# Fitting a minibinder to the ferric uptake regulator

The site on this ferric uptake regulator (Fur), from Halobacteroidaceae, posed a problem of mixed chemistry. Aromatic and aliphatic side chains lay among acids, bases and exposed backbone, so a binder had to cover nonpolar surface without stranding the polar groups beside it.

Target sequence: MALKTEKDSKVRGIISDIRWQTDLHLTSQRKVILETLIENSDQHLSVDDIYSLIKEKNDFIGLATIYRNLDLLEELGVVVKRNFDDKSAKYEFIFGDKLKHHHLICESCGKVMEIENFLPDGLKEEVMETKEFQITDYSLQIYGYCKECRSNS

Starting minibinder, 73 residues: PSEEEKVELLLEEIKSNGLPGMPEKEAEDFVENMEADLKWAIRKGMFEPLFQHWLDILAKNFPSFKKFQEQYQ

Here is the predicted structure of the unmutated complex.
Amino acid sequence: MALKTEKDSKVRGIISDIRWQTDLHLTSQRKVILETLIENSDQHLSVDDIYSLIKEKNDFIGLATIYRNLDLLEELGVVVKRNFDDKSAKYEFIFGDKLKHHHLICESCGKVMEIENFLPDGLKEEVMETKEFQITDYSLQIYGYCKECRSNS
Amino acid sequence: PSEEEKVELLLEEIKSNGLPGMPEKEAEDFVENMEADLKWAIRKGMFEPLFQHWLDILAKNFPSFKKFQEQYQ
């Protein structure tokens, strides 16, 4: 019960982020497809896989609905189409799970460490209010001293 | 009939028969989505198998559409 409620809230948050960042119009069918993709984001799904998962909950979704919406989501960078074999294309949900491009760089030894996507609370809002600038993406290169080099200072 | 005409005929059939047991808002969403799917299928050159799939959905859930489905088998 509690895990389902928290998962549902997380899924809704991810969908909200997608809508905000891509300006995607959310239909009821598109919402179900997105929920399915997010809930199975650790897997590579064919159209038939997605259809089977959704059909358990909704008898009125068509195969074309899934094809059409996957085309759109791929265009928007929400999914990527992969062809692992000759049978059928698989789709992977990639929104918010991109390769991390933020680095901690030691000024002494040159060690490079990757960090998670890390944006201070309220930064987007502050930048909008003070500069009327909408942040869509960023990359952090942070310089300092690693544990070993910091200990020798 | 052309692919476009088949879509029009199907929409007319739905208008005539209705979608019994489906709330009005849900029915509007269903029809809008189906129409978008079929028009997309025409543009992609995938109309026939996707049209047949929609006929299957309709006939399975609304028996009044079985006769319409037979016309296009």

All structures were computed, and every effect reported here came from a model's assessment of the predicted interface, not from measurement.

The binder's helix 2 ran along target Q29, A64, T65, Y67, R68 and D71, while helix 3 met target Y51, L63, A64 and the loop around F60. Each candidate carried one substitution in the binder and was compared with the parent, the best design up to that point.

## 1. W40Y

W40Y was predicted to loosen the binder's hold greatly. In the parent, this helix 2 tryptophan lay against target Y67 and R68. With tyrosine, the complex could not be placed reliably. The smaller ring may have covered too little surface for this interface to spare, and the parent was kept.

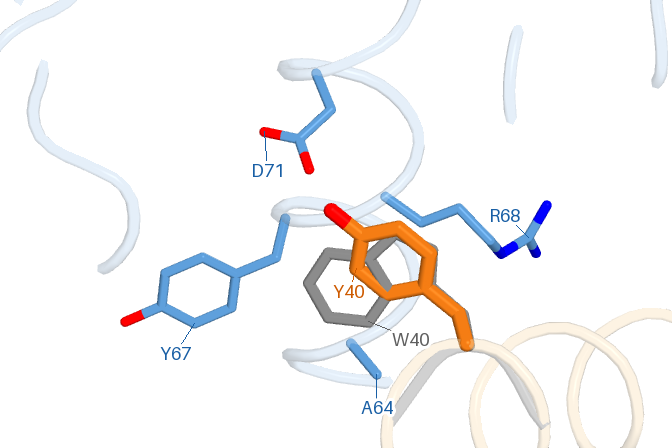
W40Y laid onto the parent's pose near target Y67, R68 and D71, with the old side chain gray, the new one orange and target residues blue. These views use one predicted model apiece and draw its polar contacts as dashes; the text counts only contacts that most of the models share.

## 2. N33D

With N33D, predicted binding weakened sharply. Binder N33, on helix 2, had rested on target Q29 and hydrogen-bonded to T65 and R68. An acid near arginine looks attractive, but no dependable pose emerged. Aspartate cannot donate a hydrogen bond as the amide can, and it may also have crowded negative charge beside binder D37, which already paired with target R68.

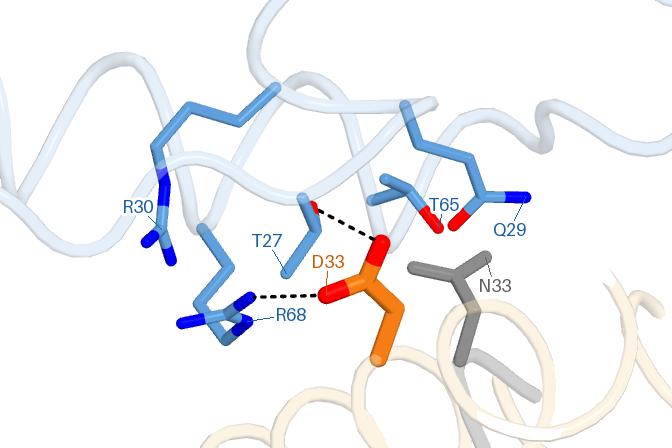
N33D with target Q29, T65 and R68.

## 3. H53L

Under H53L, the computed affinity fell a long way. The helix 3 histidine had hydrogen-bonded to target Y51 and touched G62 and L63. Leucine offers similar bulk without a polar group, and the model found no convincing arrangement for it. The position probably needed to make hydrogen bonds.

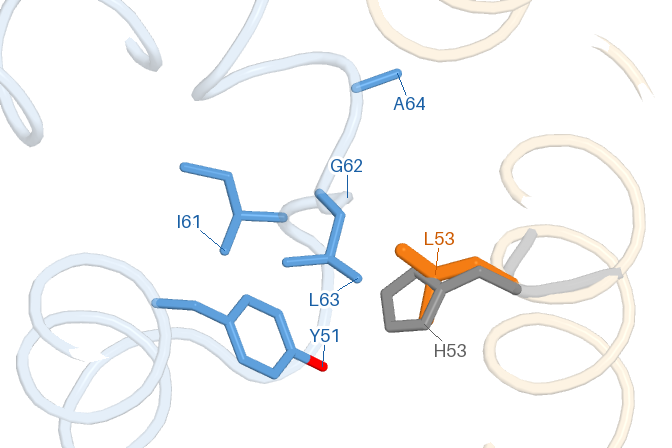
H53L laid onto the parent's pose beside target Y51, G62 and L63.

## 4. N61D

In silico, the affinity of N61D declined steeply from the parent's. Binder N61, at the end of helix 3, had leaned on target F60, and the candidate's pose was too uncertain to interpret. A carboxylate is a poor partner for a phenyl face, and nearby target D59 may have repelled it.

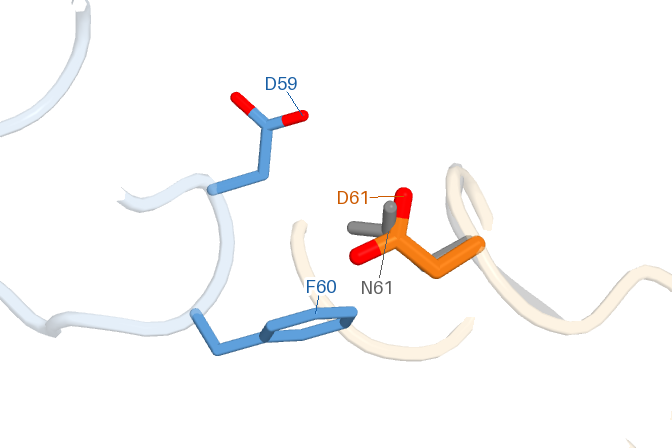
N61D laid onto the parent's pose near target D59 and F60.

## 5. N33Q

Modelled with the target, N33Q appeared to be a weaker binder. Glutamine kept the contact with target Q29 and the hydrogen bond to R68, and it reached T27, but the bond to T65 was gone. Elsewhere, binder W40 gained target D71 and binder I57 left target F60. Together with N33D, this suggested that both the amide and its short reach mattered. The starting design remained the parent.

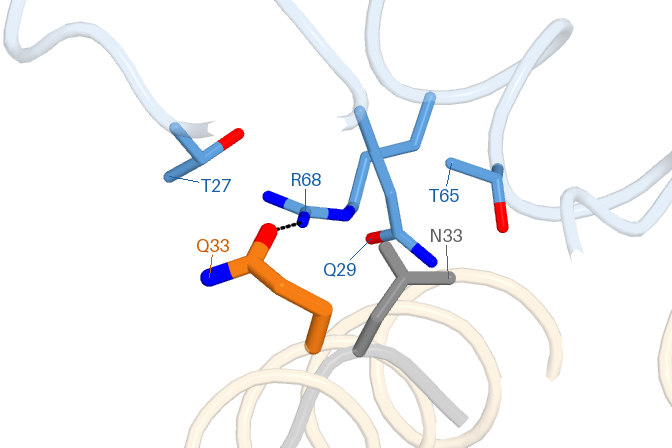
N33Q among target T27, Q29, T65 and R68.

## 6. L50F

L50F made the predicted hold much tighter. Leucine on helix 3 had covered target L63 and A64, and phenylalanine kept both while extending to Y67. Binder W40 also settled against target A64, although binder M46 lost target Y67 and binder I57 lost target F60. The larger ring probably filled this nonpolar patch more completely. This candidate became the parent.

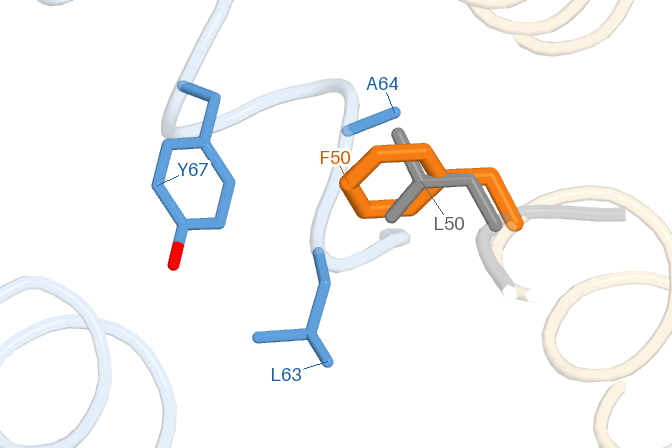
L50F against target L63, A64 and Y67.

## 7. H53N

For H53N, predicted binding improved over the parent. Asparagine gave up histidine's packing against target Y51, G62 and L63, but preserved the hydrogen bond to Y51 and added one to the L63 backbone. Binder K60 also formed a salt bridge with target D59. Given the leucine result, well-placed polar atoms seemed to count for more here than bulk. The parent now carried L50F+H53N.

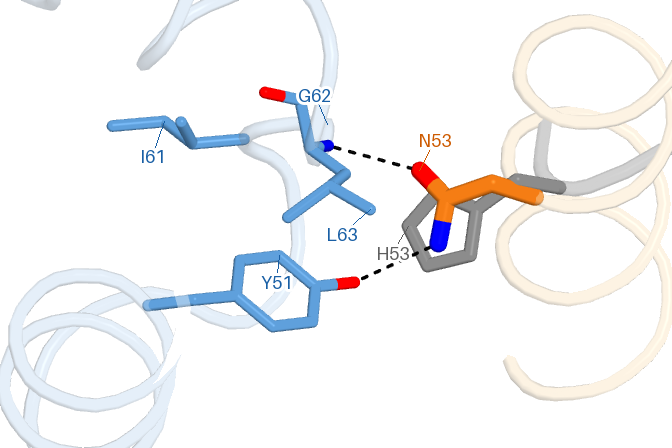
H53N beside target Y51, G62 and L63.

## 8. W40Y

Under W40Y, made this time on the new parent, the modelled affinity scarcely moved. Tyrosine lost tryptophan's contact with target A64, stayed against Y67 and R68, and hydrogen-bonded to D71. The same substitution had been very costly in the starting design, so L50F+H53N may have given the interface enough support to tolerate it. With no gain, W40 stayed.

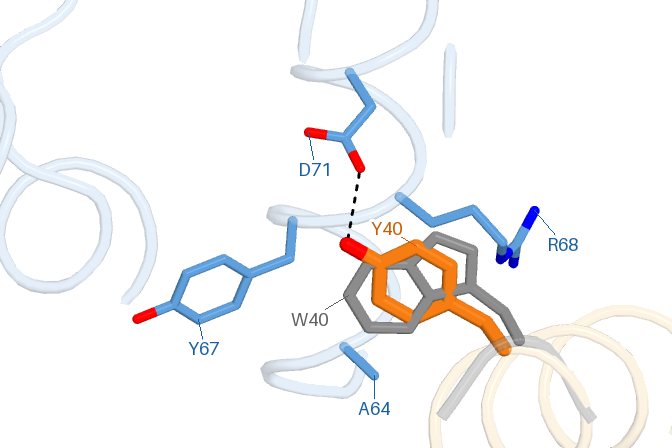
W40Y with target A64, Y67, R68 and D71.

## 9. W54Y

The computed affinity of W54Y was on par with the parent's. This helix 3 tryptophan had lain over target I61 and G62. Tyrosine kept G62 and traded I61 for a hydrogen bond to T65, while binder I57 regained target F60. Glycine leaves the backbone accessible, and either flat ring apparently covered it adequately. The substitution was not kept.

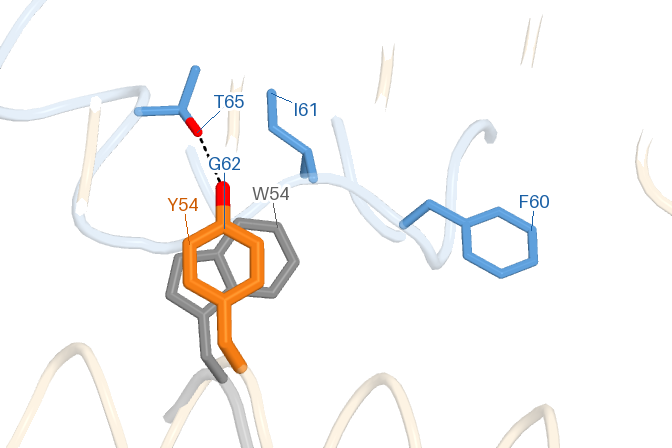
W54Y near target I61, G62 and T65.

## 10. N61H

In the modelled complex, N61H seemed no different as a binder. Histidine preserved asparagine's contact with target F60 and also engaged D59, hydrogen-bonding to its side chain and backbone. These additions left the parent in place, perhaps because bonds at an exposed edge largely replace bonds to water.

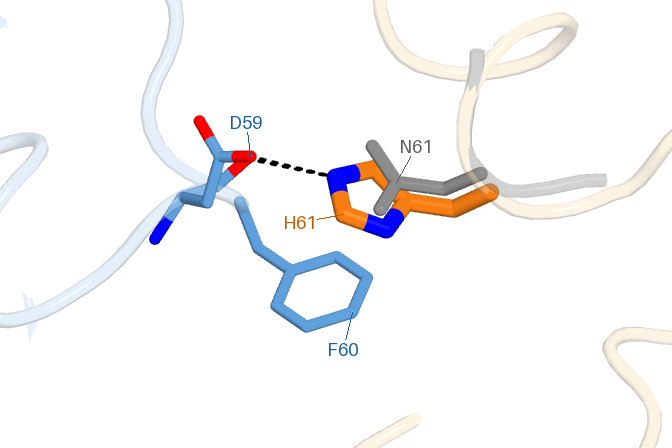
N61H beside target D59 and F60.

## 11. A36E

A36E left the predicted hold neither tighter nor looser. The helix 2 alanine had only grazed target R68, whereas glutamate formed a salt bridge with it. That arginine was already served by binder N33 and D37, so another partner may have had little to add.

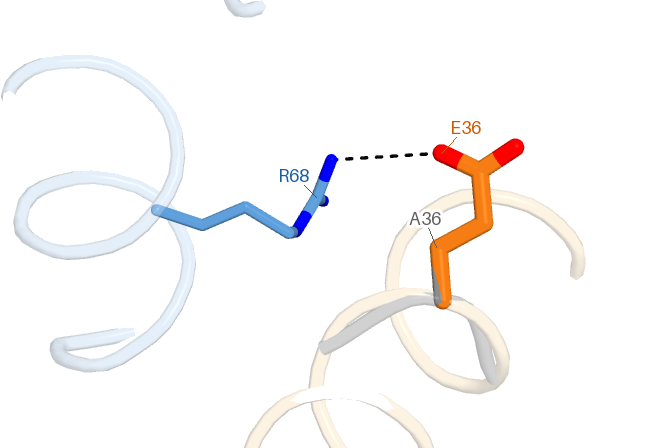
A36E with target R68.

## 12. W54M

With W54M, predicted binding weakened. Methionine made no lasting contact where tryptophan had covered target I61 and G62. Helix 2 was affected too: binder N33 lost its hydrogen bonds to target T65 and R68, bonding to Q29 instead, and binder D37 lost the T65 backbone. Binder I57 did reach target F60. Since tyrosine had been tolerated, a rigid ring at 54 probably helped seat the neighboring polar network.

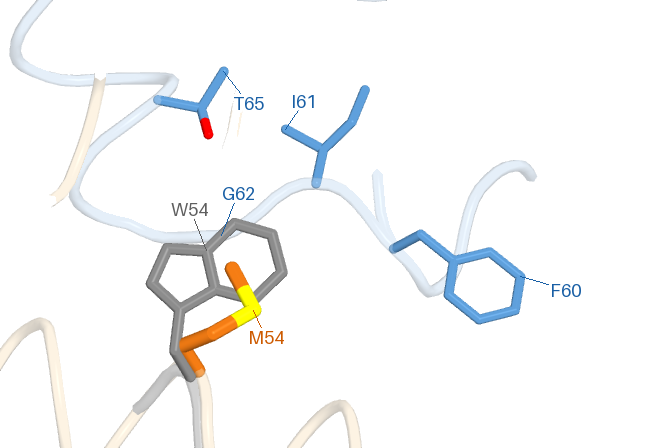
W54M near target I61, G62 and T65.

## 13. N17K

Under N17K, the expected affinity stayed about where it was. Neither asparagine nor lysine at this helix 1 position touched the target consistently, so the added positive charge had no evident partner. The parent still carried only L50F+H53N.

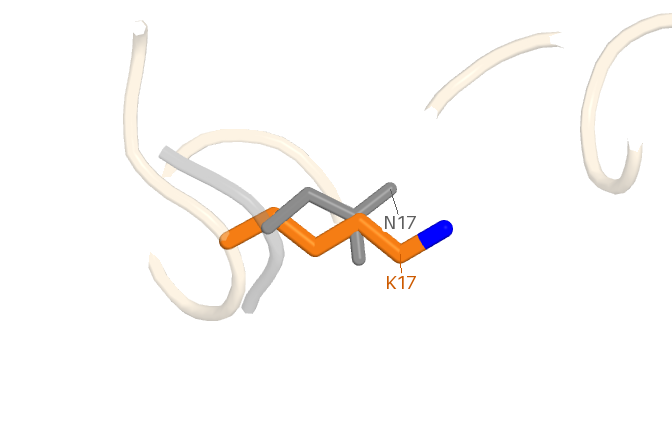
N17K, with no target residue close enough to be drawn.

## 14. I57M

In silico, I57M lost affinity relative to the parent. The helix 3 isoleucine had sat just within reach of target Y51, K55 and the loop from D59 to G62, while methionine made a definite contact with F60. The contacts did not explain the decline. Possibly the compact, branched side chain suited the space better than a long, flexible one.

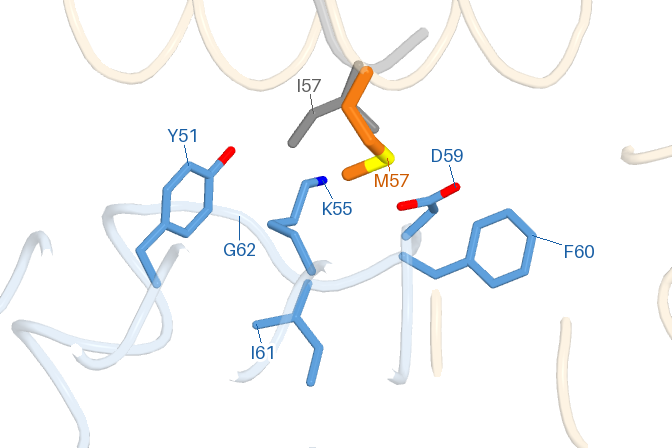
I57M among target Y51, K55, F60 and neighboring loop residues.

## 15. N61G

Modelled in complex, N61G looked about as strong a binder as the parent. Removing the side chain left only a faint contact with target F60. Binder I57 moved against that ring, and binder K60 lost its salt bridge to target D59. Neither the asparagine nor that bridge seemed essential, which suggested that N61D had suffered from its added charge, albeit in an earlier parent.

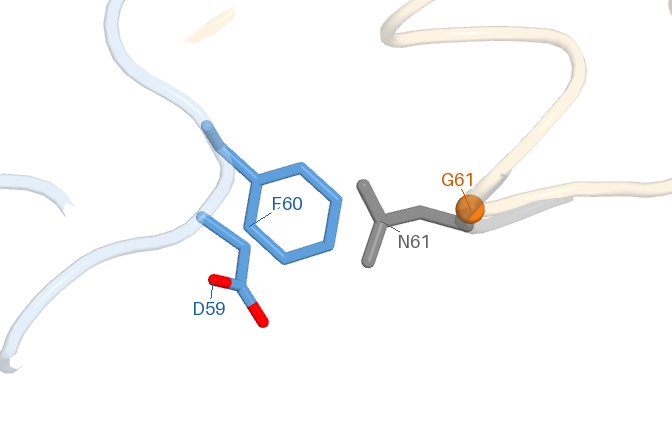
N61G near target D59 and F60.

## 16. W40E

W40E made the predicted hold far looser. Tryptophan had spanned target A64, Y67 and R68, and with glutamate there was no trustworthy pose. Although an acid might have paired with R68, it removed the aromatic surface and put negative charge near target D71. This parent had accepted tyrosine, so some ring at 40 appeared to be needed.

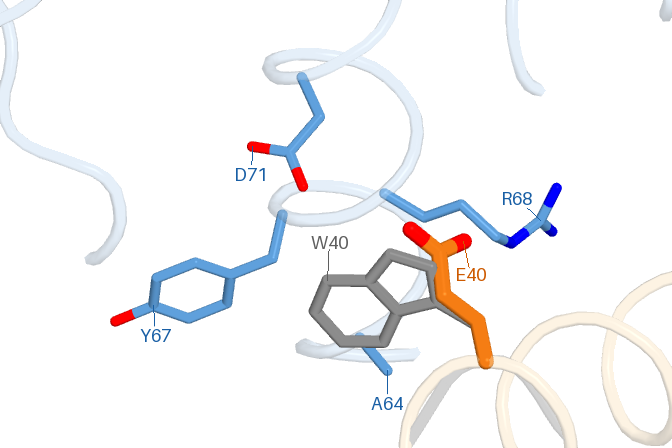
W40E laid onto the parent's pose near target A64, Y67, R68 and D71.

## 17. I57E

For I57E, predicted binding was much weaker than the parent's. Locally it looked productive: in place of isoleucine's glancing contacts, glutamate touched target Y51 and F60, hydrogen-bonded to Y51 and formed a salt bridge with K55. However, binder N33 lost its contacts with target Q29, T65 and R68. The new bonds may have shifted the binder away from more valuable ones, and partly burying a carboxylate probably added to the cost.

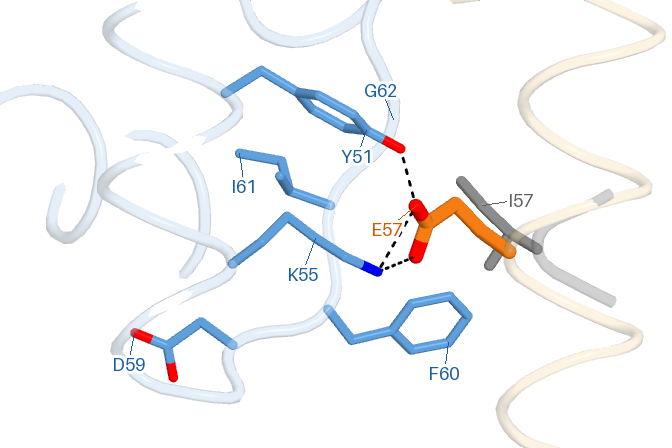
I57E among target Y51, K55 and F60.

## 18. F30L

Under F30L, the computed affinity was essentially unchanged. Leucine on helix 2 rested against target F60 as phenylalanine had, and binder I57 joined it there. Pairing of aromatic rings was apparently unnecessary at this spot, and the parent was retained.

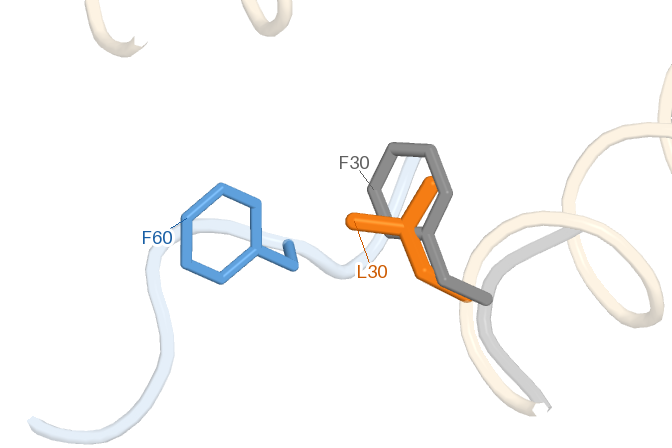
F30L beside target F60.

## 19. F30T

The modelled affinity of F30T was also level with the parent's. Threonine merely brushed target Q29 and F60, giving up phenylalanine's packing, while binder W54 and I57 closed against target F60. These neighbors may have compensated for the missing ring. The substitution was not carried forward.

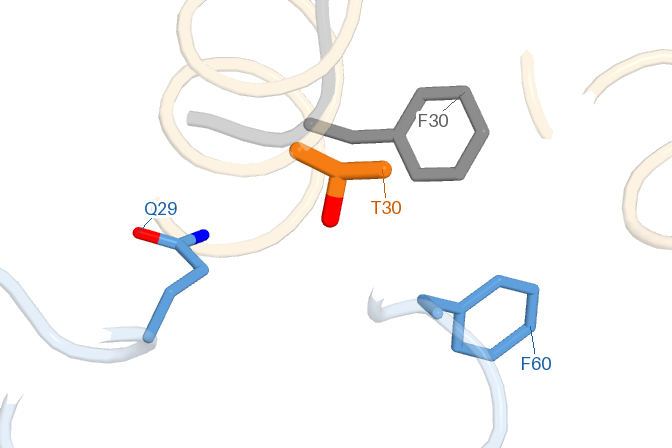
F30T near target Q29 and F60.

## The resulting design and what this target asks of a binder

The best design was L50F+H53N, which had a confidently modelled interface and was predicted to bind far better than the start.

Final sequence: PSEEEKVELLLEEIKSNGLPGMPEKEAEDFVENMEADLKWAIRKGMFEPFFQNWLDILAKNFPSFKKFQEQYQ

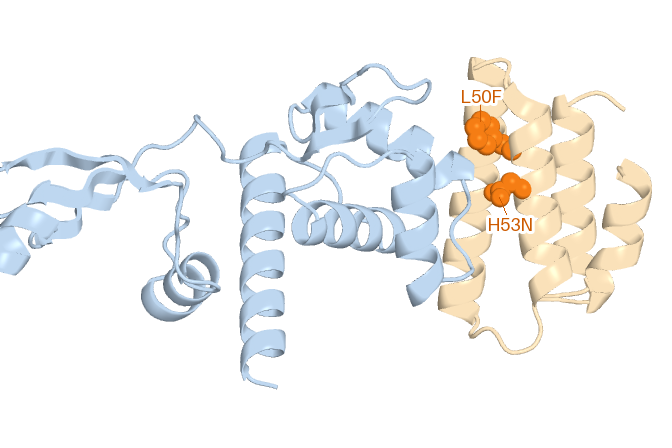
The final complex, with the target pale blue, the binder pale orange and the L50F+H53N side chains as orange spheres.

The predictions favored an aromatic center. Phenylalanine at binder 50 covered target L63, A64 and Y67, with tryptophan at 40 against Y67 and R68 and another at 54 over I61 and G62. Tyrosine could replace either tryptophan in the improved parent, although at 40 it had been very costly earlier.

Around that center, the predictions favored short amides: asparagine at binder 53 for target Y51 and the L63 backbone, and asparagine at 33 for target T65 and R68. Binder D37 and K44 paired with target R68 and D71, but were never varied. Isoleucine at binder 57 did better than either longer replacement, whereas positions 17, 30 and 36 accepted the substitutions tried and 61 accepted histidine or glycine.

The predictions argued against acids at binder 33, 40, 57 and 61, extra length at 33, a purely nonpolar side chain at 53 and loss of the ring at 54. Added hydrogen bonds and salt bridges at the margins brought no predicted gain, so the models favored filling the nonpolar patch and matching nearby polar groups while leaving the network around target T65 and R68 intact.